Mutating a nanobody against a Luteimonas zinc-finger protein

The nanobody covers a cysteine-bearing loop of its target, a zinc-finger-containing protein from Luteimonas, along with a neighbouring patch of short helices and turns. All structures and changes in binding described here come from computation, not experiment.

Target sequence: MRLRRRRRPVRTRRERERAIPRVACPYCCRPAALLHSQSRGYPYPANWGPAWKCATCDACIRCYAGSERPLGSLANAETREWRRRAHAALDAFWRDGGMSRSAAYRWMAKAMGLTKAEAHIGRMDPEACRQLIELIGRRER

Starting nanobody: QVQLVESGGGLVQAGGSLRLSCAASGFAVPPIGMAWYRQAPGKEREWVAAIFVSNGDTKYADSVKGRFTISRDNAKNTVYLQMNSLKPEDTAVYYCYVSRLLEYWGQGTQVTVSA

In silico complex, binder last:
């Protein structure tokens, strides 16, 4: 069980100096809205904590427990389904392949030509998820 | 590595036009969305226009609708902002924004509209 820390998201110096949005929708690129369980349009069950939502793109994402930091990028229904498939494939791959979860994520970053920061299924769109699943299938052959 | 290269800014009289370009490169997977933001002195950066890469749909801030047009060259991952009927209140640094696995920002290009 991971120990939880109560933290506000920390803006970088560059973000503070630019006054940029904390979170943007990946589709329309507009600043996303932070919603709480009592907010109009809150998209989750009441006790699931804050969420980021794009009003125009039907996209949302939950936050880490006790935090306003998003778990990944906002996702519409299609993206959520593809992320589910990608997670299942990667989890089966490392569990069955005798490697650690961290090793699987390092492999994923290398195989997809991604930096460590980019290599996060929770930020992938459907095409990135499809590529990951394909790469896993190639290695298992 | 991802690179965003902006061009086309400058000084123009009110009523004039400018065309901004942003060439995006280094993506292993095509971008999801591309957009322009702007920031006037002393103000927060504001969203101006966006284009959905998958289907070409466009969205605009109310302050620029009918005057600005965002477009994209599908082959080159280049996004444009055609700015017509410019007003002094359009004076700002204009920033290219691209979403994919992360959020990427250009360095900005200055647009100055004189009365």
């Amino acid at each position: 069980m991971r120990l939880r820390r109560r933290r506000r998201p920390v803006r970088t110096r560059r973000e503070r100096e630019r006054a940029i949005p904390r979170v943007a929708c990946p589709y329309c690129c507009r600043p996303a809205a932070l919603l709480h369980s009592q907010s109009r349009g809150y998209p989750y069950p009441a006790n699931w904590g804050p969420a980021w939502k794009c009003a125009t793109c039907d996209a949302c994402i939950r936050c880490y427990a006790g935090s306003e930091r998003p778990l990944g990028s906002l996702a519409n229904a299609e993206t959520r389904e593809w992320r589910r498939r990608a997670h299942a494939a990667l989890d089966a791959f490392w569990r069955d392949g005798g490697m650690s979860r961290s090793a699987a994520y390092r492999w994923m970053a290398k195989a997809m030509g991604l930096t460590k920061a980019e290599a996060h299924i929770g930020r992938m769109d459907p095409e990135a998820c499809r590529q990951l699943i394909e790469l896993i299938g190639r290695r298992e052959r | 590595q991802v690179q965003l290269v902006e061009s086309g800014g400058g000084l123009v009289q009110a009523g004039g036009s400018l065309r901004l370009s942003c060439a995006a490169s280094g993506f292993a997977v095509p971008p999801i969305g591309m957009a322009w933001y702007r920031q006037a002195p002393g103000k927060e950066r504001e969203w101006v226009a966006a284009i959905f890469v998958s289907n070409g749909d466009t969205k605009y801030a109310d302050s620029v609708k009918g005057r600005f047009t965002i477009s994209r060259d599908n082959a080159k991952n280049t996004v444009y902002l055609q700015m017509n009927s410019l007003k002094p209140e359009d004076t700002a640094v204009y920033y290219c924004y691209v979403s994919r696995l992360l959020e990427y920002w250009g360095q900005g290009t200055q647009v100055t509209v004189s009365a």

Residues are numbered sequentially along each chain, not by an antibody scheme. Every mutation is in the nanobody, and each variant is compared with the working design, the best one so far.

1. I32Q + Y97H is predicted to destabilize the complex severely. I32 in CDR1 rests against target P26 and Y27, and Y97 in CDR3 against target C29. The variant yields no reliable binding model. More polar side chains may suit these nonpolar contacts poorly, though either mutation could be responsible.

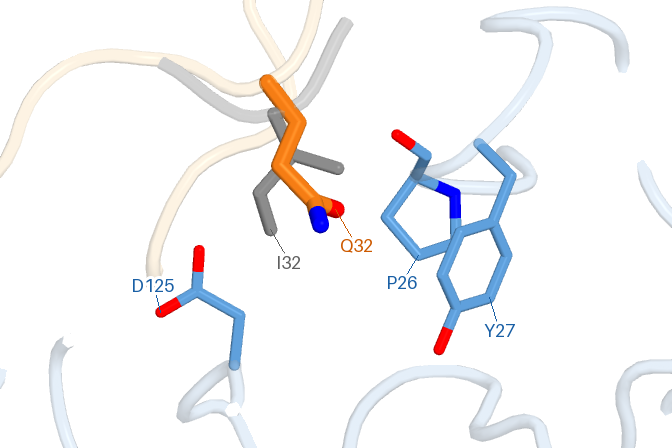
I32Q near target P26, Y27 and D125, with the old side chain gray, the new one orange and target residues blue. Here and below, any dashes link polar atoms that lie close in one sampled model; the text counts only contacts that most of the models share.

2. G33S + I51P, in CDR1 and CDR2, has a destabilizing predicted effect. The backbone hydrogen bond from G33 to target P26 disappears, S33 only grazes the loop, and I32 loses its packing. Position 51 had little contact to lose, but proline could distort its strand.

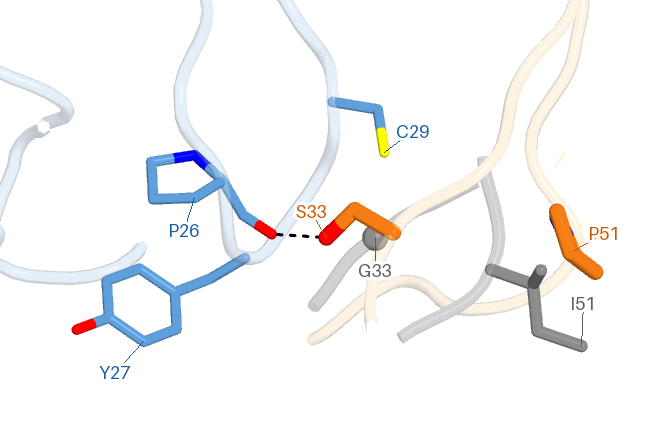
G33S + I51P beside target P26, Y27 and C29.

3. With Y97A + Y104Q, both in CDR3, predicted stability is essentially unchanged. Alanine scarcely reaches target C29, and glutamine drops the hydrogen bond Y104 makes to target E118. The nanobody shifts, bringing its K59 against target T56, which may offset the losses. The working design stays.

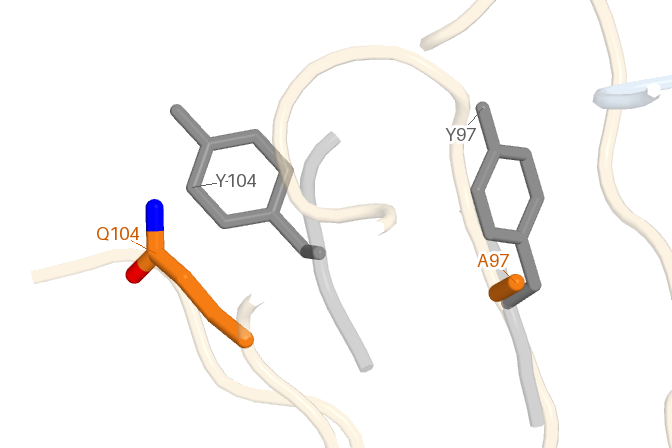
Y97A + Y104Q, with the old nanobody laid onto the new pose and no target residue close enough to draw.

4. Y104W alone is predicted to destabilize the complex. Tryptophan lacks the hydroxyl of tyrosine and only brushes target E118, while nanobody G33 and W47 lose their hydrogen bonds to the cysteine loop. Since the glutamine variant holds up without the E118 bond, bulk may be part of the problem.

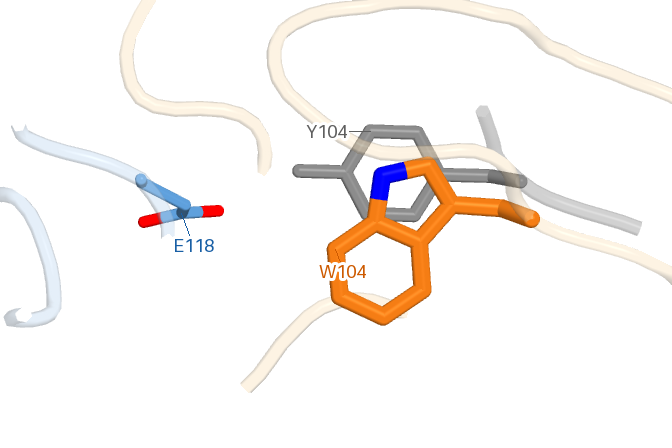
Y104W next to target E118.

5. P30Y + F52L lowers the predicted stability. Position 30 in CDR1 makes no lasting contact with either side chain. In CDR2, F52 lies against target Y27, C28 and C57, whereas leucine keeps only Y27. Nanobody S99 also loses its hydrogen bond to target P26. Neither mutation can be singled out.

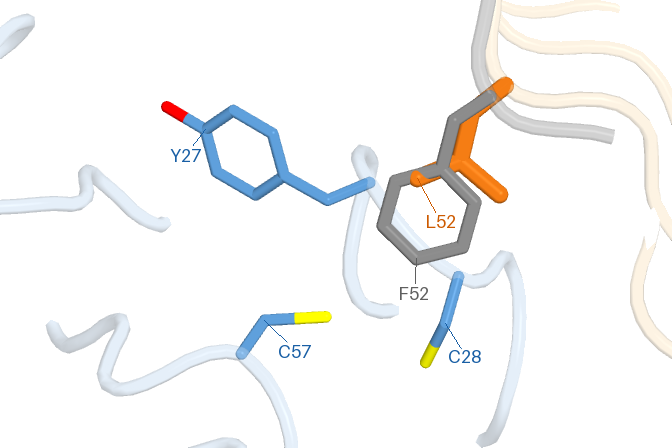
F52L with target Y27, C28 and C57.

6. For L102P + Y104H, both in CDR3, the prediction is strong destabilization. L102 ordinarily nestles against target A117, E118 and R123, with Y104 bonded to E118, but the variant has no dependable pose. Proline may constrain CDR3 unfavourably, although histidine could contribute.

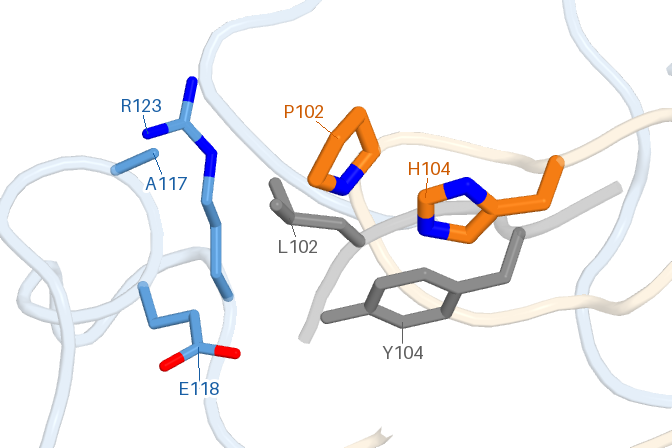
L102P + Y104H near target A117, E118 and R123.

7. P30H + Y104W is predicted to make the complex less stable. Position 30 again stays clear of the target, and W104 has no steady contact to replace the bond to target E118. The result matches Y104W alone, so histidine offers no evident rescue.

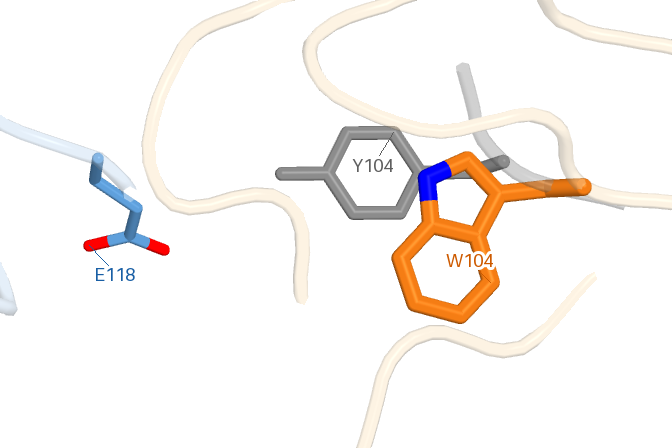
Y104W beside target E118.

8. I51F, in CDR2, sharply destabilizes the predicted complex. I51 only skims target Y27, yet the variant cannot be placed with confidence, so direct contacts do not explain the result. This position usually faces into the nanobody, where a larger ring might disturb the fold.

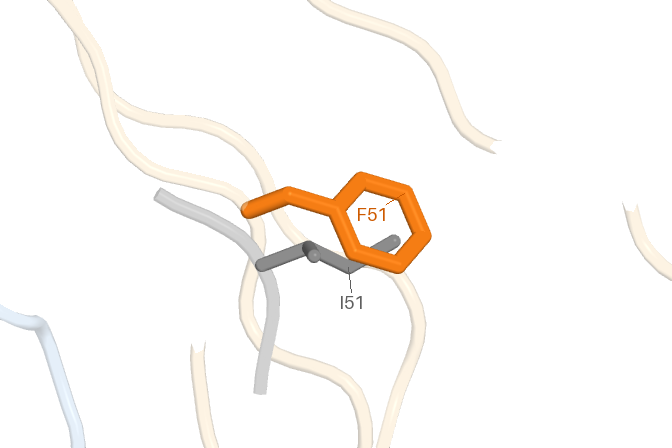
I51F, with no target residue near enough to show.

9. A large predicted destabilization follows P30A + L101T. Position 30 remains out of contact. L101 in CDR3 fits against target L114, E118 and M124, and its backbone hydrogen-bonds to R123. The shorter, more polar threonine retains only E118, making lost hydrophobic packing the likelier cause.

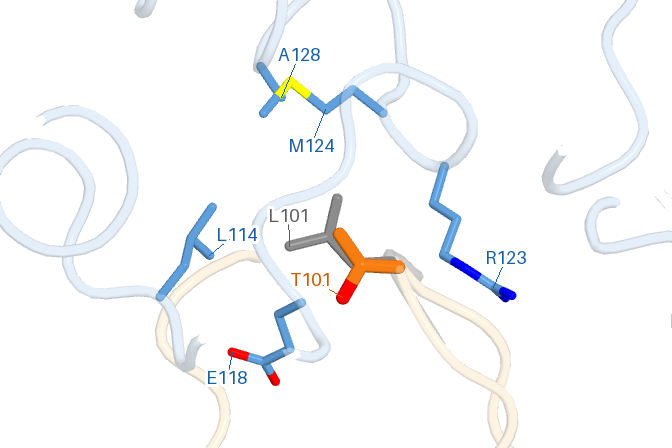
L101T among target L114, E118, R123, M124 and A128.

10. I32L + A35T, both in CDR1, is predicted to destabilize the complex greatly. I32 meets target P26 and Y27, and A35 sits against target C29, but no credible pose emerges once they change. Leucine's different branching or threonine's added bulk may spoil a close fit.

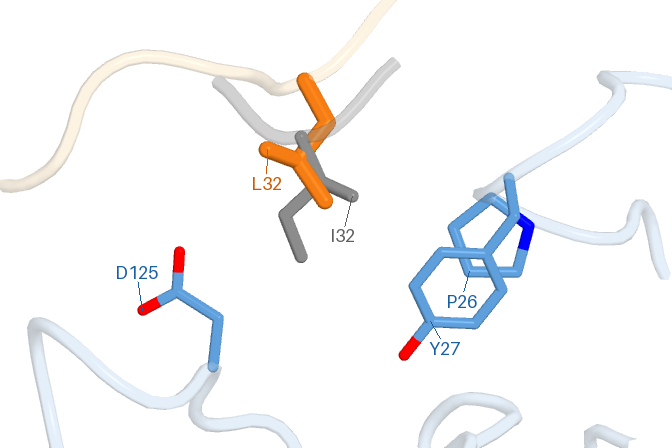
I32L near target P26, Y27 and D125.

11. V29F + Y97I is predicted to stabilize the complex. In CDR1, V29 hardly reaches target Q131, whereas phenylalanine spreads across M112, L114, A128 and Q131, a largely nonpolar patch suited to an aromatic ring. I97 keeps the contact with target C29. Nanobody Y37 and E103 gain a hydrogen bond and a salt bridge, respectively, to target R22, though G33 loses its bond to P26. The ring is a plausible source of the gain but is not tested alone. Both mutations enter the working design.

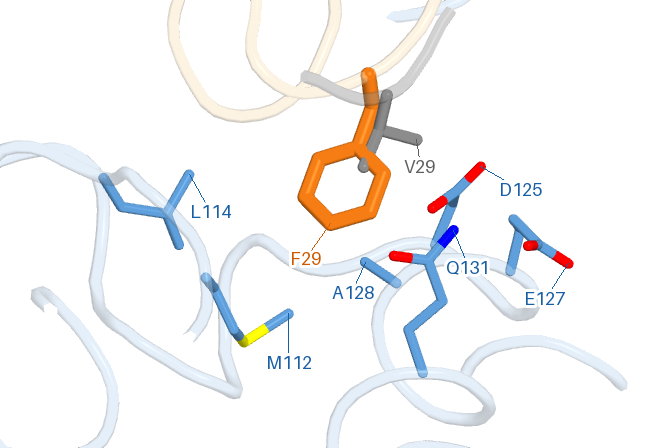
V29F with target M112, L114, D125, E127, A128 and Q131.

12. L101K brings a steep drop in predicted stability. Lysine gives up leucine's contacts with target L114, E118 and M124, the nanobody moves, and its F29 leaves target M112 and Q131. Together with the threonine variant, this suggests that the site needs a hydrophobic side chain, despite the nearby glutamate.

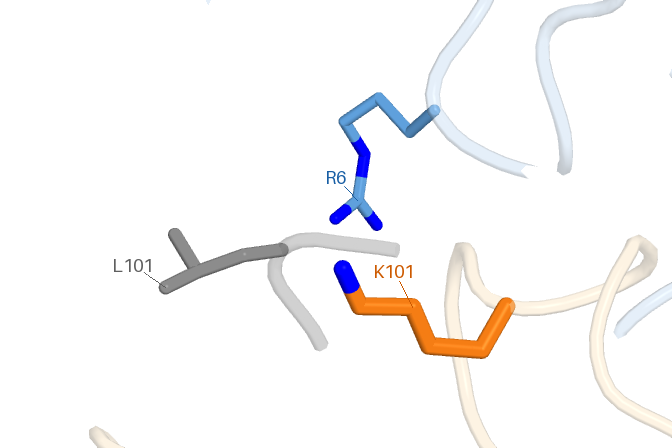
L101K and target R6, with the old nanobody laid onto the new pose.

13. F29V + N55D is predicted to be strongly destabilizing. It removes the ring from the target patch around M112 and adds negative charge at a CDR2 position with no steady contact. No trustworthy pose remains. This fits an important role for F29, although the aspartate could share the blame.

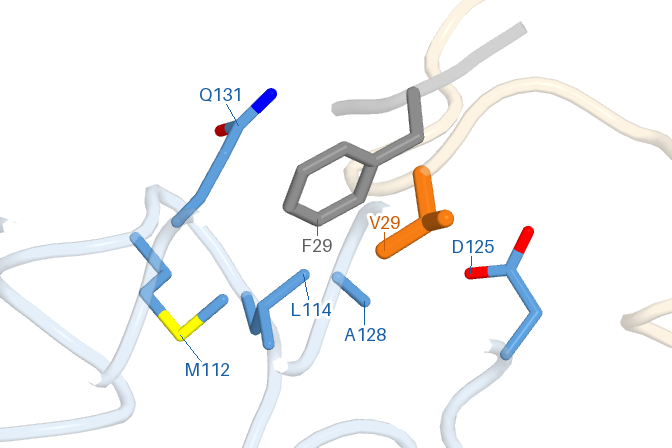
F29V near target M112, L114, D125, A128 and Q131, with the variant laid onto the earlier pose.

14. I32V + L102G leaves the complex about as stable in the prediction. Valine, branched like isoleucine, still meets target P26 and Y27, while glycine abandons target A117, E118 and R123. The pose shifts and nanobody G33 regains its bond to P26, perhaps compensating. Neither mutation is kept.

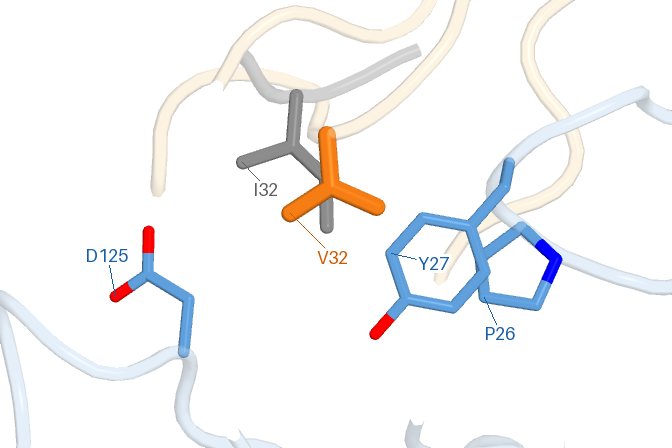
I32V beside target P26, Y27 and D125.

15. F52R stabilizes the predicted complex. Arginine keeps the CDR2 contact with target Y27 but loses C28 and C57, as leucine did, so the contacts do not account for the gain. A polar side chain may simply suit this spot better. R52 joins the working design.

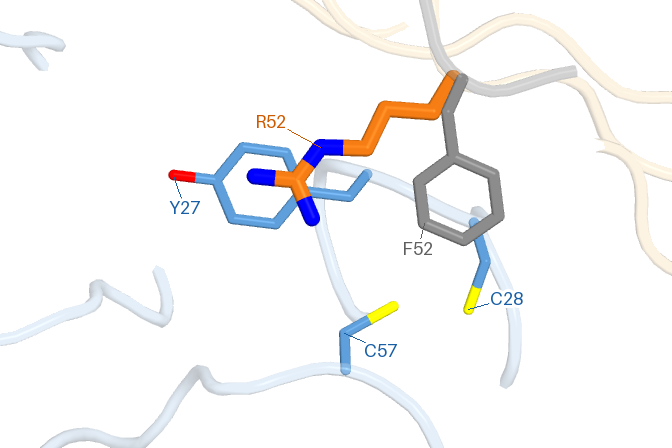
F52R with target Y27, C28 and C57.

16. R100S, in CDR3, is predicted to destabilize the complex substantially. R100 forms a salt bridge with target D125, while serine merely grazes target A24. The nanobody shifts and its F29 loses target M112 and Q131, suggesting that the bridge helps hold this design in position.

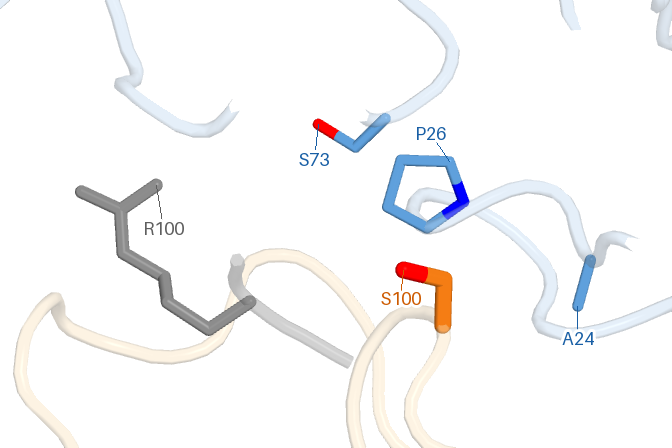
R100S near target A24, P26 and S73, with the old nanobody laid onto the new pose.

17. I97Y + R100S is predicted to stabilize the complex. The bridge to target D125 is lost again, but the restored tyrosine covers target A24 as well as C29. Nanobody G33 recovers its bond to P26, and E44 and K59 meet target A19 and C28, while the bonds to target R22 disappear. Only position 97 differs from the previous variant, so tyrosine makes the difference when S100 is present, perhaps by seating the loop more fully. Both mutations are carried forward.

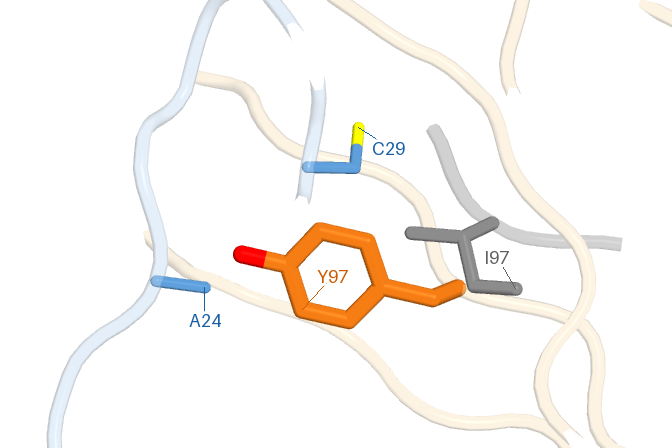
I97Y beside target A24 and C29.

18. R52T makes little difference to predicted stability. Threonine still lies against target Y27 and adds a hydrogen bond to its backbone, suggesting that positive charge is not essential here. The working design keeps R52.

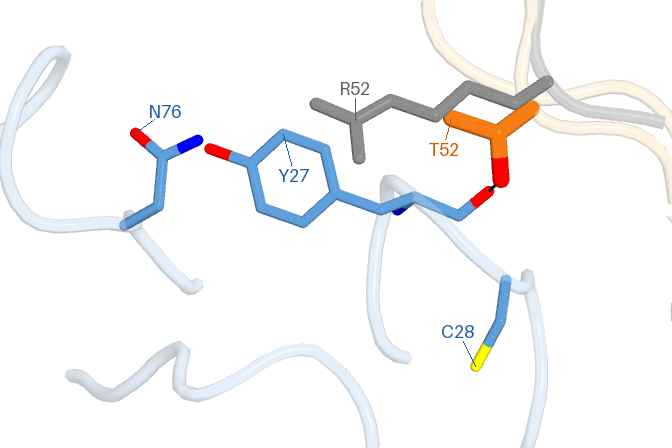
R52T with target Y27, C28 and N76.

The best design is variant 17, which carries V29F + F52R + R100S relative to the start and is predicted to form a far more stable complex.

Final nanobody: QVQLVESGGGLVQAGGSLRLSCAASGFAFPPIGMAWYRQAPGKEREWVAAIRVSNGDTKYADSVKGRFTISRDNAKNTVYLQMNSLKPEDTAVYYCYVSSLLEYWGQGTQVTVSA

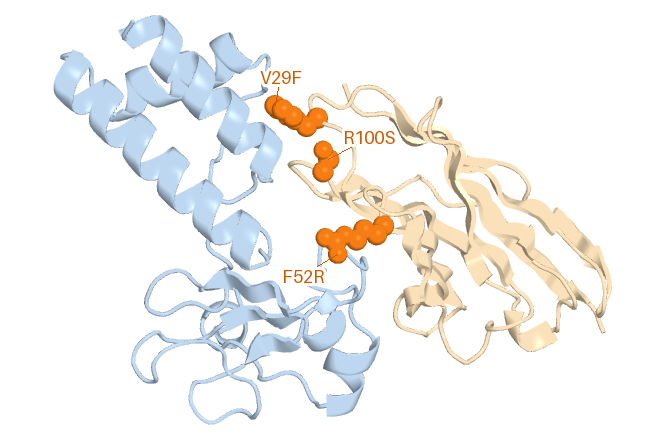
The whole final complex, with the target pale blue, the nanobody pale orange and side chains that differ from the start as orange spheres.

The predictions favor a binder that grips both the target's cysteine loop and the nonpolar surface around its L114. On that surface, they favor an aromatic ring at nanobody position 29 and leucine at 101. Along the loop, the preferred design has a branched hydrophobic residue at 32, small G33 and A35, and tyrosine at 97, with G33, Y37, W47 and S99 hydrogen-bonding to the target backbone. Position 52 does well with polar arginine or threonine against target Y27. At the edge, Y104 bonds to target E118 and E103 pairs with target R123, while L102 appears more dispensable.

The predictions argue against polar or charged residues at 101, tryptophan at 104, phenylalanine at 51, and serine at 100 alongside isoleucine at 97. Prolines at 51 and 102 are also suspect, though each is tried only with another mutation.